Substitutions in a minibinder against a bacterial nucleotidyl transferase domain protein

Target, a bacterial polymerase nucleotidyl transferase domain-containing protein: MTRQELEKKLAAFRNELRKMGVVSLAIFGSVARNESTQQSDIDLLVDFDRDVGLFYLFEIQHRLEEIIGVPKIDLIQKGALHPALKKQILSEAVNVA

Starting binder, 84 residues: MRERVRRARTDLEELIRRAEGGDQMERAKVLAYLIALQIDIDRVAAAADAGGEPDDIRAEIRRLAPILIEEYDRIDRSLRREAQ

A model of the two together, with the target as the first chain:
Amino acid sequence: MTRQELEKKLAAFRNELRKMGVVSLAIFGSVARNESTQQSDIDLLVDFDRDVGLFYLFEIQHRLEEIIGVPKIDLIQKGALHPALKKQILSEAVNVA
Amino acid sequence: MRERVRRARTDLEELIRRAEGGDQMERAKVLAYLIALQIDIDRVAAAADAGGEPDDIRAEIRRLAPILIEEYDRIDRSLRREAQ
């Protein structure tokens, strides 16, 4: 899936995402760099209006998988970025909602 | 409720397996999910014993806690060595 295709799908569901507490959503990783293949992970960076636990995070992740139409994404909270990779991920992230 | 907990456990176990064979990015993703699990653990610990939460959820969170501690430390050390 290309970055443009992913951006279009996510933009169409912006209101629903906001109702689920999503403040911002960005693409990172190989999709953001336009280096993705069909085998590449879809990596999303999320910020919520509150701290969320694993159960809610997976609920949102599964909803996003339905919206995008893929079997699996990774949904990473902005506040949970490991220091070793934080700068790299933030520098390539592309805000889409 | 039980289905949500069981699925979350299965998904987390799969992510941990991915990190064992993956690069820095994959391991960092696993740590991010483990931080979310820690938030659930802290919430259960902060709630009174007379909880509105089902016993299944509380039991599952308690079962996952040792995994969090052990896996987090192992993966975090791996990332710090490779980054430095």
């Amino acid at each position: 899936m290309t970055r443009q295709e992913l951006e279009k799908k996510l933009a169409a569901f912006r209101n629903e995402l906001r109702k689920m507490g999503v403040v911002s959503l960005a693409i990172f990783g190989s999709v953001a760099r336009n280096e993705s293949t069909q085998q590449s992970d879809i990596d999303l960076l999320v910020d919520f209006d509150r701290d969320v636990g694993l159960f809610y995070l997976f609920e949102i992740q599964h909803r996003l998988e339905e919206i995008i139409g893929v079997p699996k994404i990774d949904l990473i909270q902005k506040g949970a970025l490991h220091p070793a990779l934080k700068k790299q991920i933030l520098s390539e992230a592309v805000n889409v909602a | 409720m039980r289905e949500r907990v069981r699925r979350a456990r299965t998904d987390l176990e799969e992510l941990i397996r991915r990190a064992e064979g993956g690069d820095q990015m994959e391991r960092a993703k696993v740590l991010a999910y483990l931080i979310a699990l820690q938030i659930d653990i802290d919430r259960v610990a902060a709630a009174a014993d007379a909880g509105g939460e089902p016993d299944d959820i509380r039991a599952e969170i308690r079962r996952l806690a040792p995994i969090l501690i052990e896996e987090y430390d192992r993966i975090d050390r791996s990332l710090r060595r490779e980054a430095q």

The site on the target comprised a hydrophobic helical patch (Leu54, Phe55, Leu57, Phe58), an acidic cluster (Asp41, Asp43, Asp74) beside the strand residue Ile76, and a flank formed by Ala80, His82, Leu85 and Ile89. Binder helix 2 spanned the site, with further contacts from helices 1 and 3. All structures and binding outcomes here were predicted by computer, and none was measured. Each variant carried one substitution in the binder and was compared with the baseline, the best design up to that point.

I57V shortened a helix 3 isoleucine that rested against target Phe55. Predicted binding was essentially unchanged, and Ile57 was retained. Valine made no stable target contact, while binder Ala83 came to touch target Ala84. The lost contact was therefore probably minor or compensated.

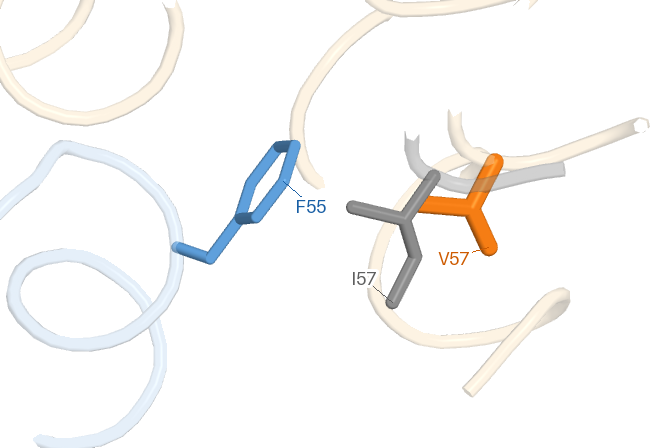
I57V beside target Phe55, with the old side chain in gray, the new one in orange and the target in blue. Here and below, any dashes link polar atoms that lie close in one sampled model; some don't hold up in repeat predictions, and the text doesn't count them.

E13R reversed the charge of a helix 1 residue that had no lasting contact with the target. It improved predicted binding and entered the baseline. Arg13 did not engage the target either, so direct contacts did not explain the gain. A more positive binder may have suited the target's acidic cluster at a distance.

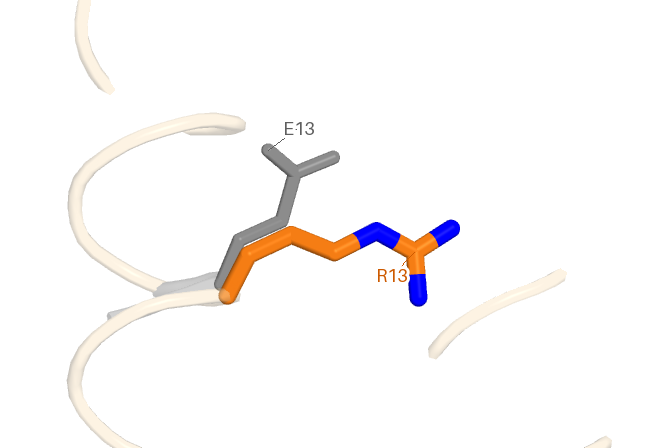
E13R, with no target residue near enough to be shown.

T10E placed an acidic side chain on helix 1, where Thr10 made no steady target contact. Predicted binding was reduced, and the substitution was dropped. Glu10 also lacked a partner, leaving no evident cause at the interface.

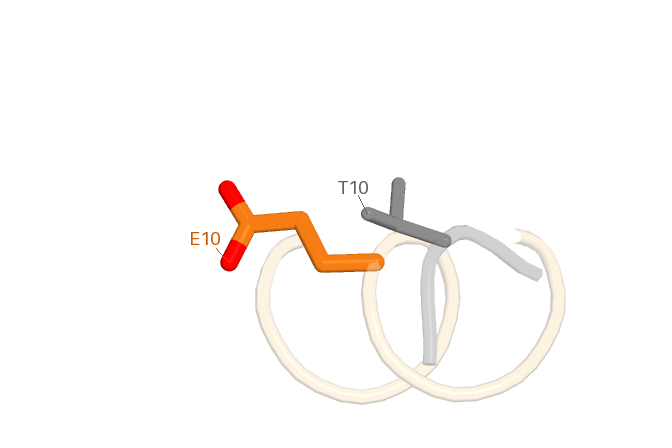
T10E, with no target residue close enough to draw.

G51A added a methyl group at Gly51 of binder helix 2, which did not engage the target. The result was reduced predicted binding, so glycine stayed. Alanine formed no contact that could account for this; the backbone there may have favored a conformation more accessible to glycine.

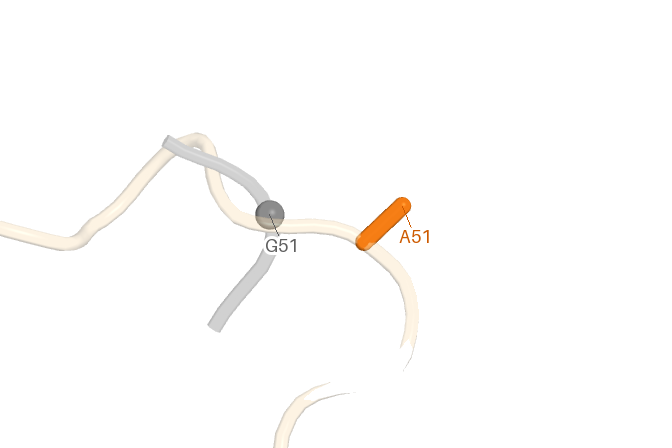
G51A, with no target residue in range.

K29R exchanged one basic residue for another on helix 2. Lys29 formed salt bridges with target Asp43 and Asp74 and lay against Asp74 and Ile76. This variant showed reduced predicted binding and was discarded. Arginine preserved those interactions, and binder Ile39 reached target Asp51. However, binder Ala32 and Tyr33 lost their packing against target Ile76, and Tyr33 lost its hydrogen bond to the backbone of target Leu75. The bulkier guanidinium group probably disturbed the fit of its neighbors.

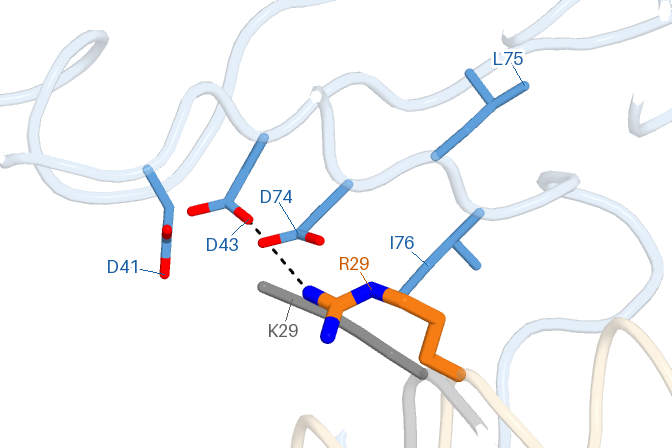
K29R among target Asp41, Asp43, Asp74, Leu75 and Ile76.

L12Q put a polar amide in place of a helix 1 leucine that only grazed target Leu54 and Phe58. Predicted binding improved, and Gln12 joined Arg13 in the baseline. Glutamine had no stable target contact, but the contacts along its helix changed. Binder Arg4 and Arg7 settled against target Phe55 and binder Asp11 against target Leu54, while binder Ala8, Asp11 and Leu15 left target Phe58. The benefit seemed indirect, arising from a repositioning of helix 1 on the hydrophobic patch.

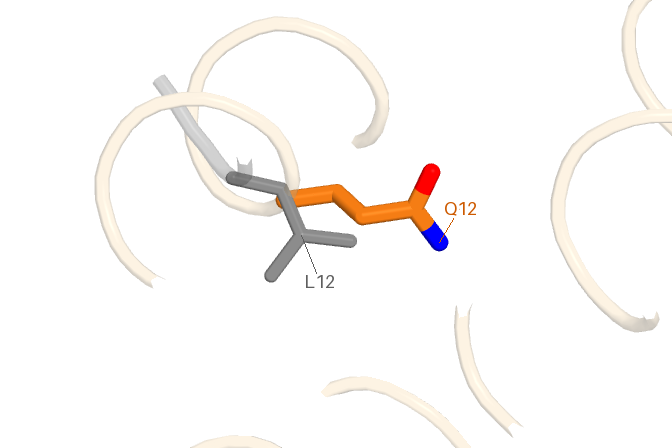
L12Q, with the previous binder overlaid on the new pose and no target residue near enough to show.

Q24R introduced a positive charge on helix 2, where Gln24 touched target Leu85. Predicted binding was about the same, and the baseline stood. Arginine still met Leu85. Binder Lys29 gained a salt bridge to target Asp41 and binder Leu79 reached Leu85, but these additions brought no clear net benefit.

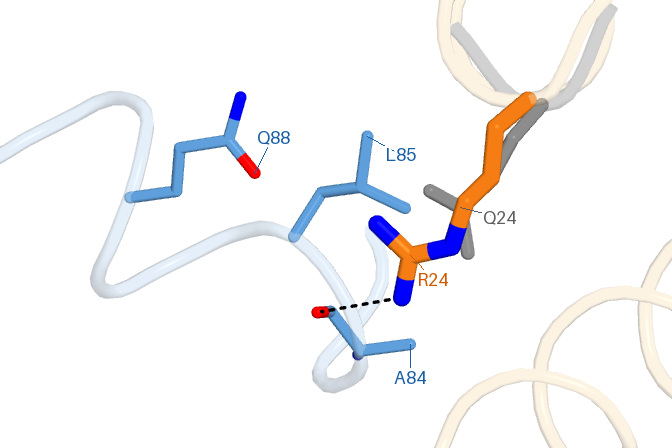
Q24R near target Ala84, Leu85 and Gln88.

E26D removed one methylene from Glu26, a helix 2 residue lying close to the like charges of target Asp41 and Asp74. Predicted binding was greatly reduced, and glutamate was kept. Asp26 had no steady target contact. On helix 1, Arg4 and Arg7 lost their packing with target Phe55, and Asp11 moved from target Leu54 back to Phe58; Arg7 and Asp11 also returned to target His62. Any relief of charge repulsion may have been outweighed by this partial reversion to the starting arrangement, or by the lower helix propensity of aspartate.

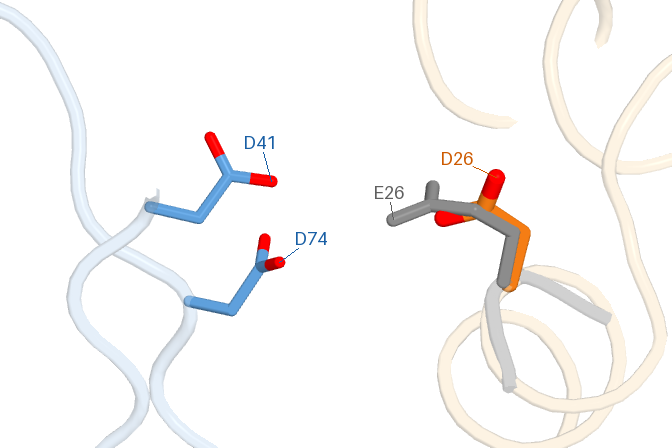
E26D with target Asp41 and Asp74.

R7M replaced a helix 1 arginine that lay against target Phe55 and hydrogen-bonded to its backbone. There was no appreciable change in predicted binding, and Arg7 remained. Methionine kept the packing without the hydrogen bond, and binder Asp11 regained target Phe58. Nonpolar contact appeared sufficient at this position.

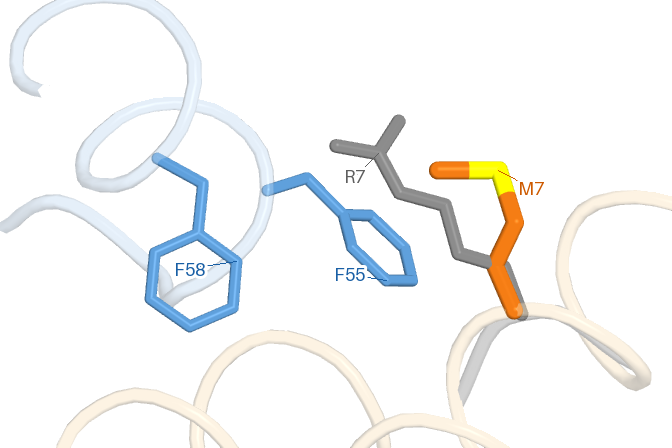
R7M next to target Phe55 and Phe58.

Q24N shortened the helix 2 amide that contacted target Leu85. It left predicted binding effectively unchanged and was not adopted. Asparagine only brushed Leu85. Together with Q24R, this suggested that the side chain at position 24 contributed little.

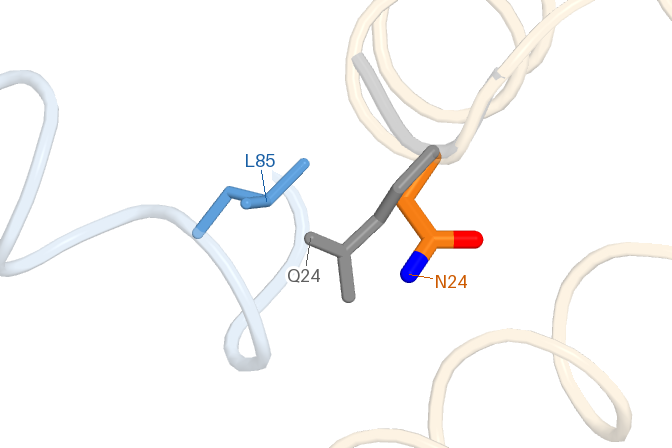
Q24N beside target Leu85.

Y33F removed the hydroxyl of Tyr33 on helix 2. The tyrosine sat among target Leu54, Leu57, Phe58 and Ile76 and hydrogen-bonded to target Gln61, Asp74 and the Leu75 backbone. Predicted binding was nearly unchanged, and the baseline kept tyrosine. Phenylalanine preserved the ring's packing but none of the hydrogen bonds, and binder Arg4 left target Phe55. The ring probably supplied most of the contribution, since interfacial hydrogen bonds often do little more than repay the cost of removing polar groups from water.

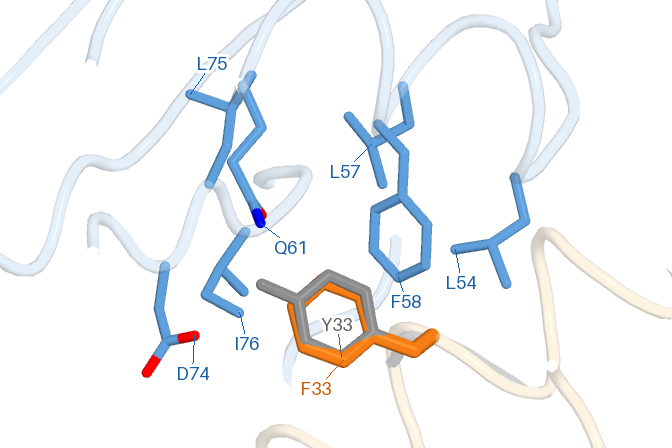
Y33F among target Leu54, Leu57, Phe58, Gln61, Asp74, Leu75 and Ile76.

T10E was tested again, now in the baseline containing Gln12, where Thr10 still had no stable target contact. Predicted binding was roughly unchanged, and threonine was retained. Glu10 again found no partner. The contrast with the earlier reduction suggested that its effect depended on the rest of the design.

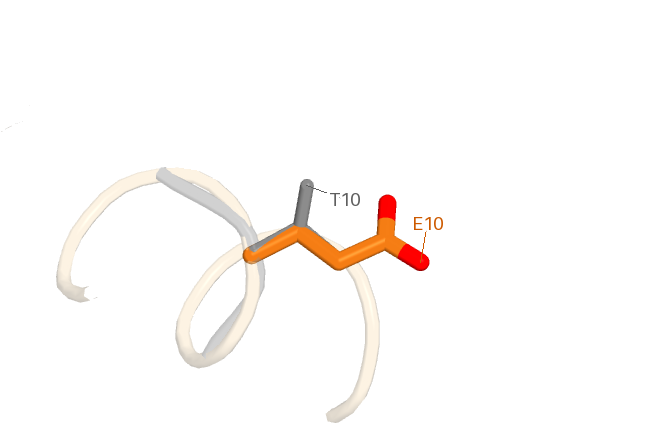
T10E, with no target residue within drawing distance.

D76S replaced a helix 3 aspartate that hydrogen-bonded to target His82. With predicted binding little changed, the variant was set aside. Serine also bonded to His82, although binder Arg4 and Gln24 lost touch with target Phe55 and Leu85, respectively. A negative charge was apparently not required here.

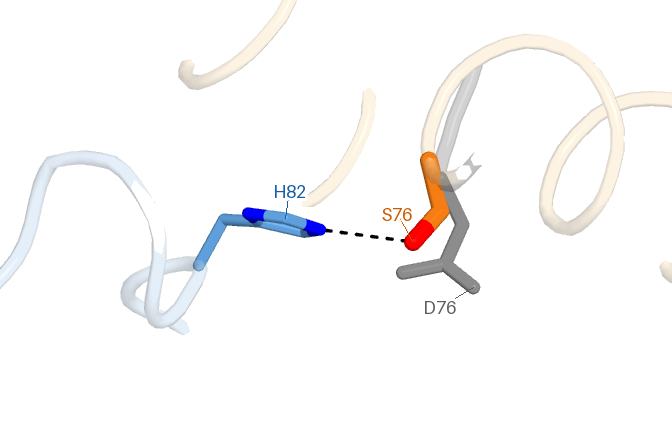
D76S beside target His82.

L37F enlarged a helix 2 leucine that leaned on target Leu54. The substitution reduced predicted binding and was rejected. Phenylalanine still touched Leu54, as binder Asp40 now did with added packing, but binder Asp11 lost Leu54 and Arg4 lost target Phe55. The rigid ring may have crowded helix 1 away from the patch. Because other variants had lost the Arg4 contact without penalty, that loss alone was an unlikely cause.

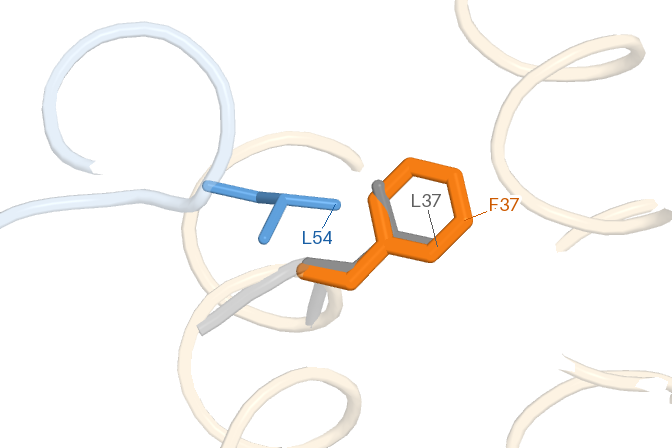
L37F with target Leu54.

R4Y put an aromatic ring on helix 1, where Arg4 rested on target Phe55. Predicted binding stayed much the same, so the baseline was not altered. Tyrosine also lay against Phe55, and binder Asp11 touched target Phe58 again. Pairing two aromatic rings seemed to offer no advantage here.

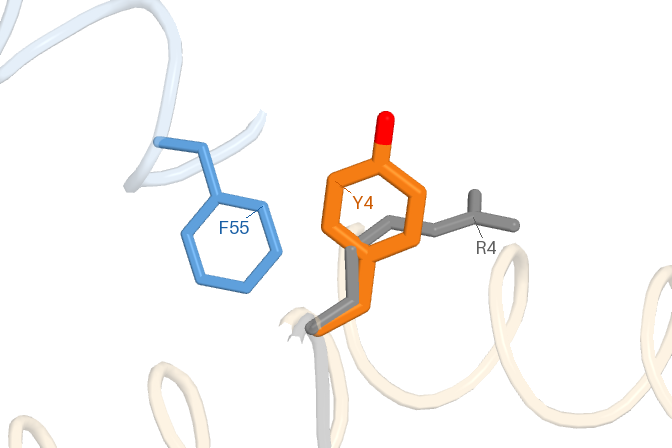
R4Y next to target Phe55.

R43N shortened and neutralized a helix 2 arginine that hydrogen-bonded to the backbone of target Asp51. No clear change in predicted binding followed, and Arg43 was kept. Asparagine made no lasting contact, and binder Arg4 left target Phe55. Meanwhile, binder Lys29 gained a salt bridge to target Asp41 and binder Asp40 packed against target Leu54. The hydrogen bond was presumably dispensable or offset by these gains.

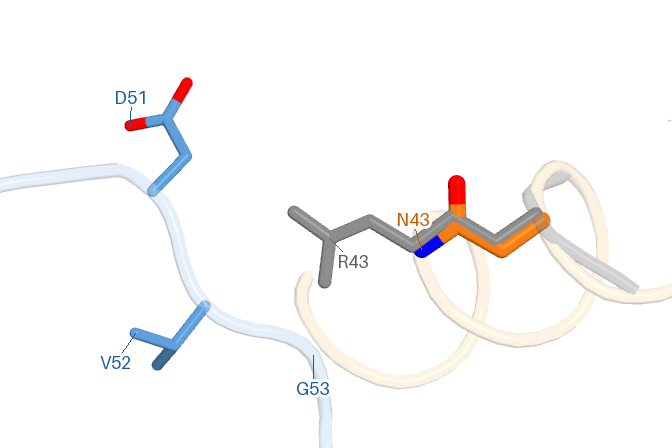
R43N near target Asp51, Val52 and Gly53.

The best design carried E13R and L12Q. Its predicted binding was greatly improved over that of the starting binder, and its interface was modelled with confidence.

Final binder: MRERVRRARTDQRELIRRAEGGDQMERAKVLAYLIALQIDIDRVAAAADAGGEPDDIRAEIRRLAPILIEEYDRIDRSLRREAQ

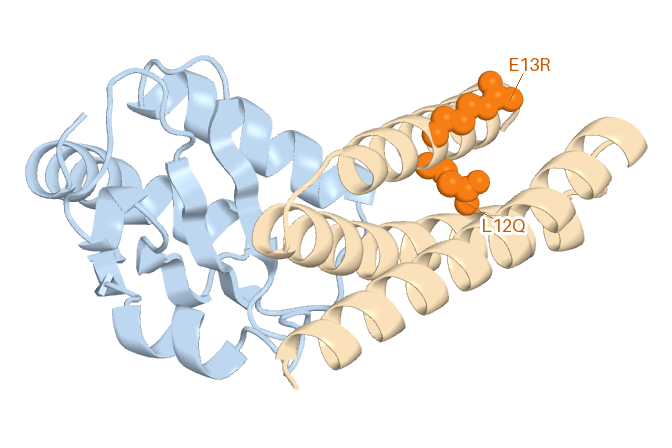
The final complex, with the target in pale blue, the binder in pale orange and binder Gln12 and Arg13 as orange spheres.

Overall, the predictions favored an interface carried by binder helix 2. Its core was an aromatic ring at position 33, with the hydroxyl optional, leucine at 37 against target Leu54, and lysine at 29 bridging target Asp43 and Asp74. Binder Ala36 and Asp40 hydrogen-bonded to the target backbone at the hydrophobic patch, and the nonpolar Met25, Ala28, Leu31, Ala32 and Ile35 covered the flank, although none of these was varied. On helix 1, the predictions favored glutamine at 12 and arginine at 13, neither in steady contact with the target, along with a pose placing Asp11 against target Leu54. Binder positions 4, 7, 24, 43, 57 and 76 tolerated the substitutions tested. The changes to avoid were the bulkier Arg29 and Phe37, alanine at 51 and, above all, aspartate at 26, while glutamate at 10 was neutral at best.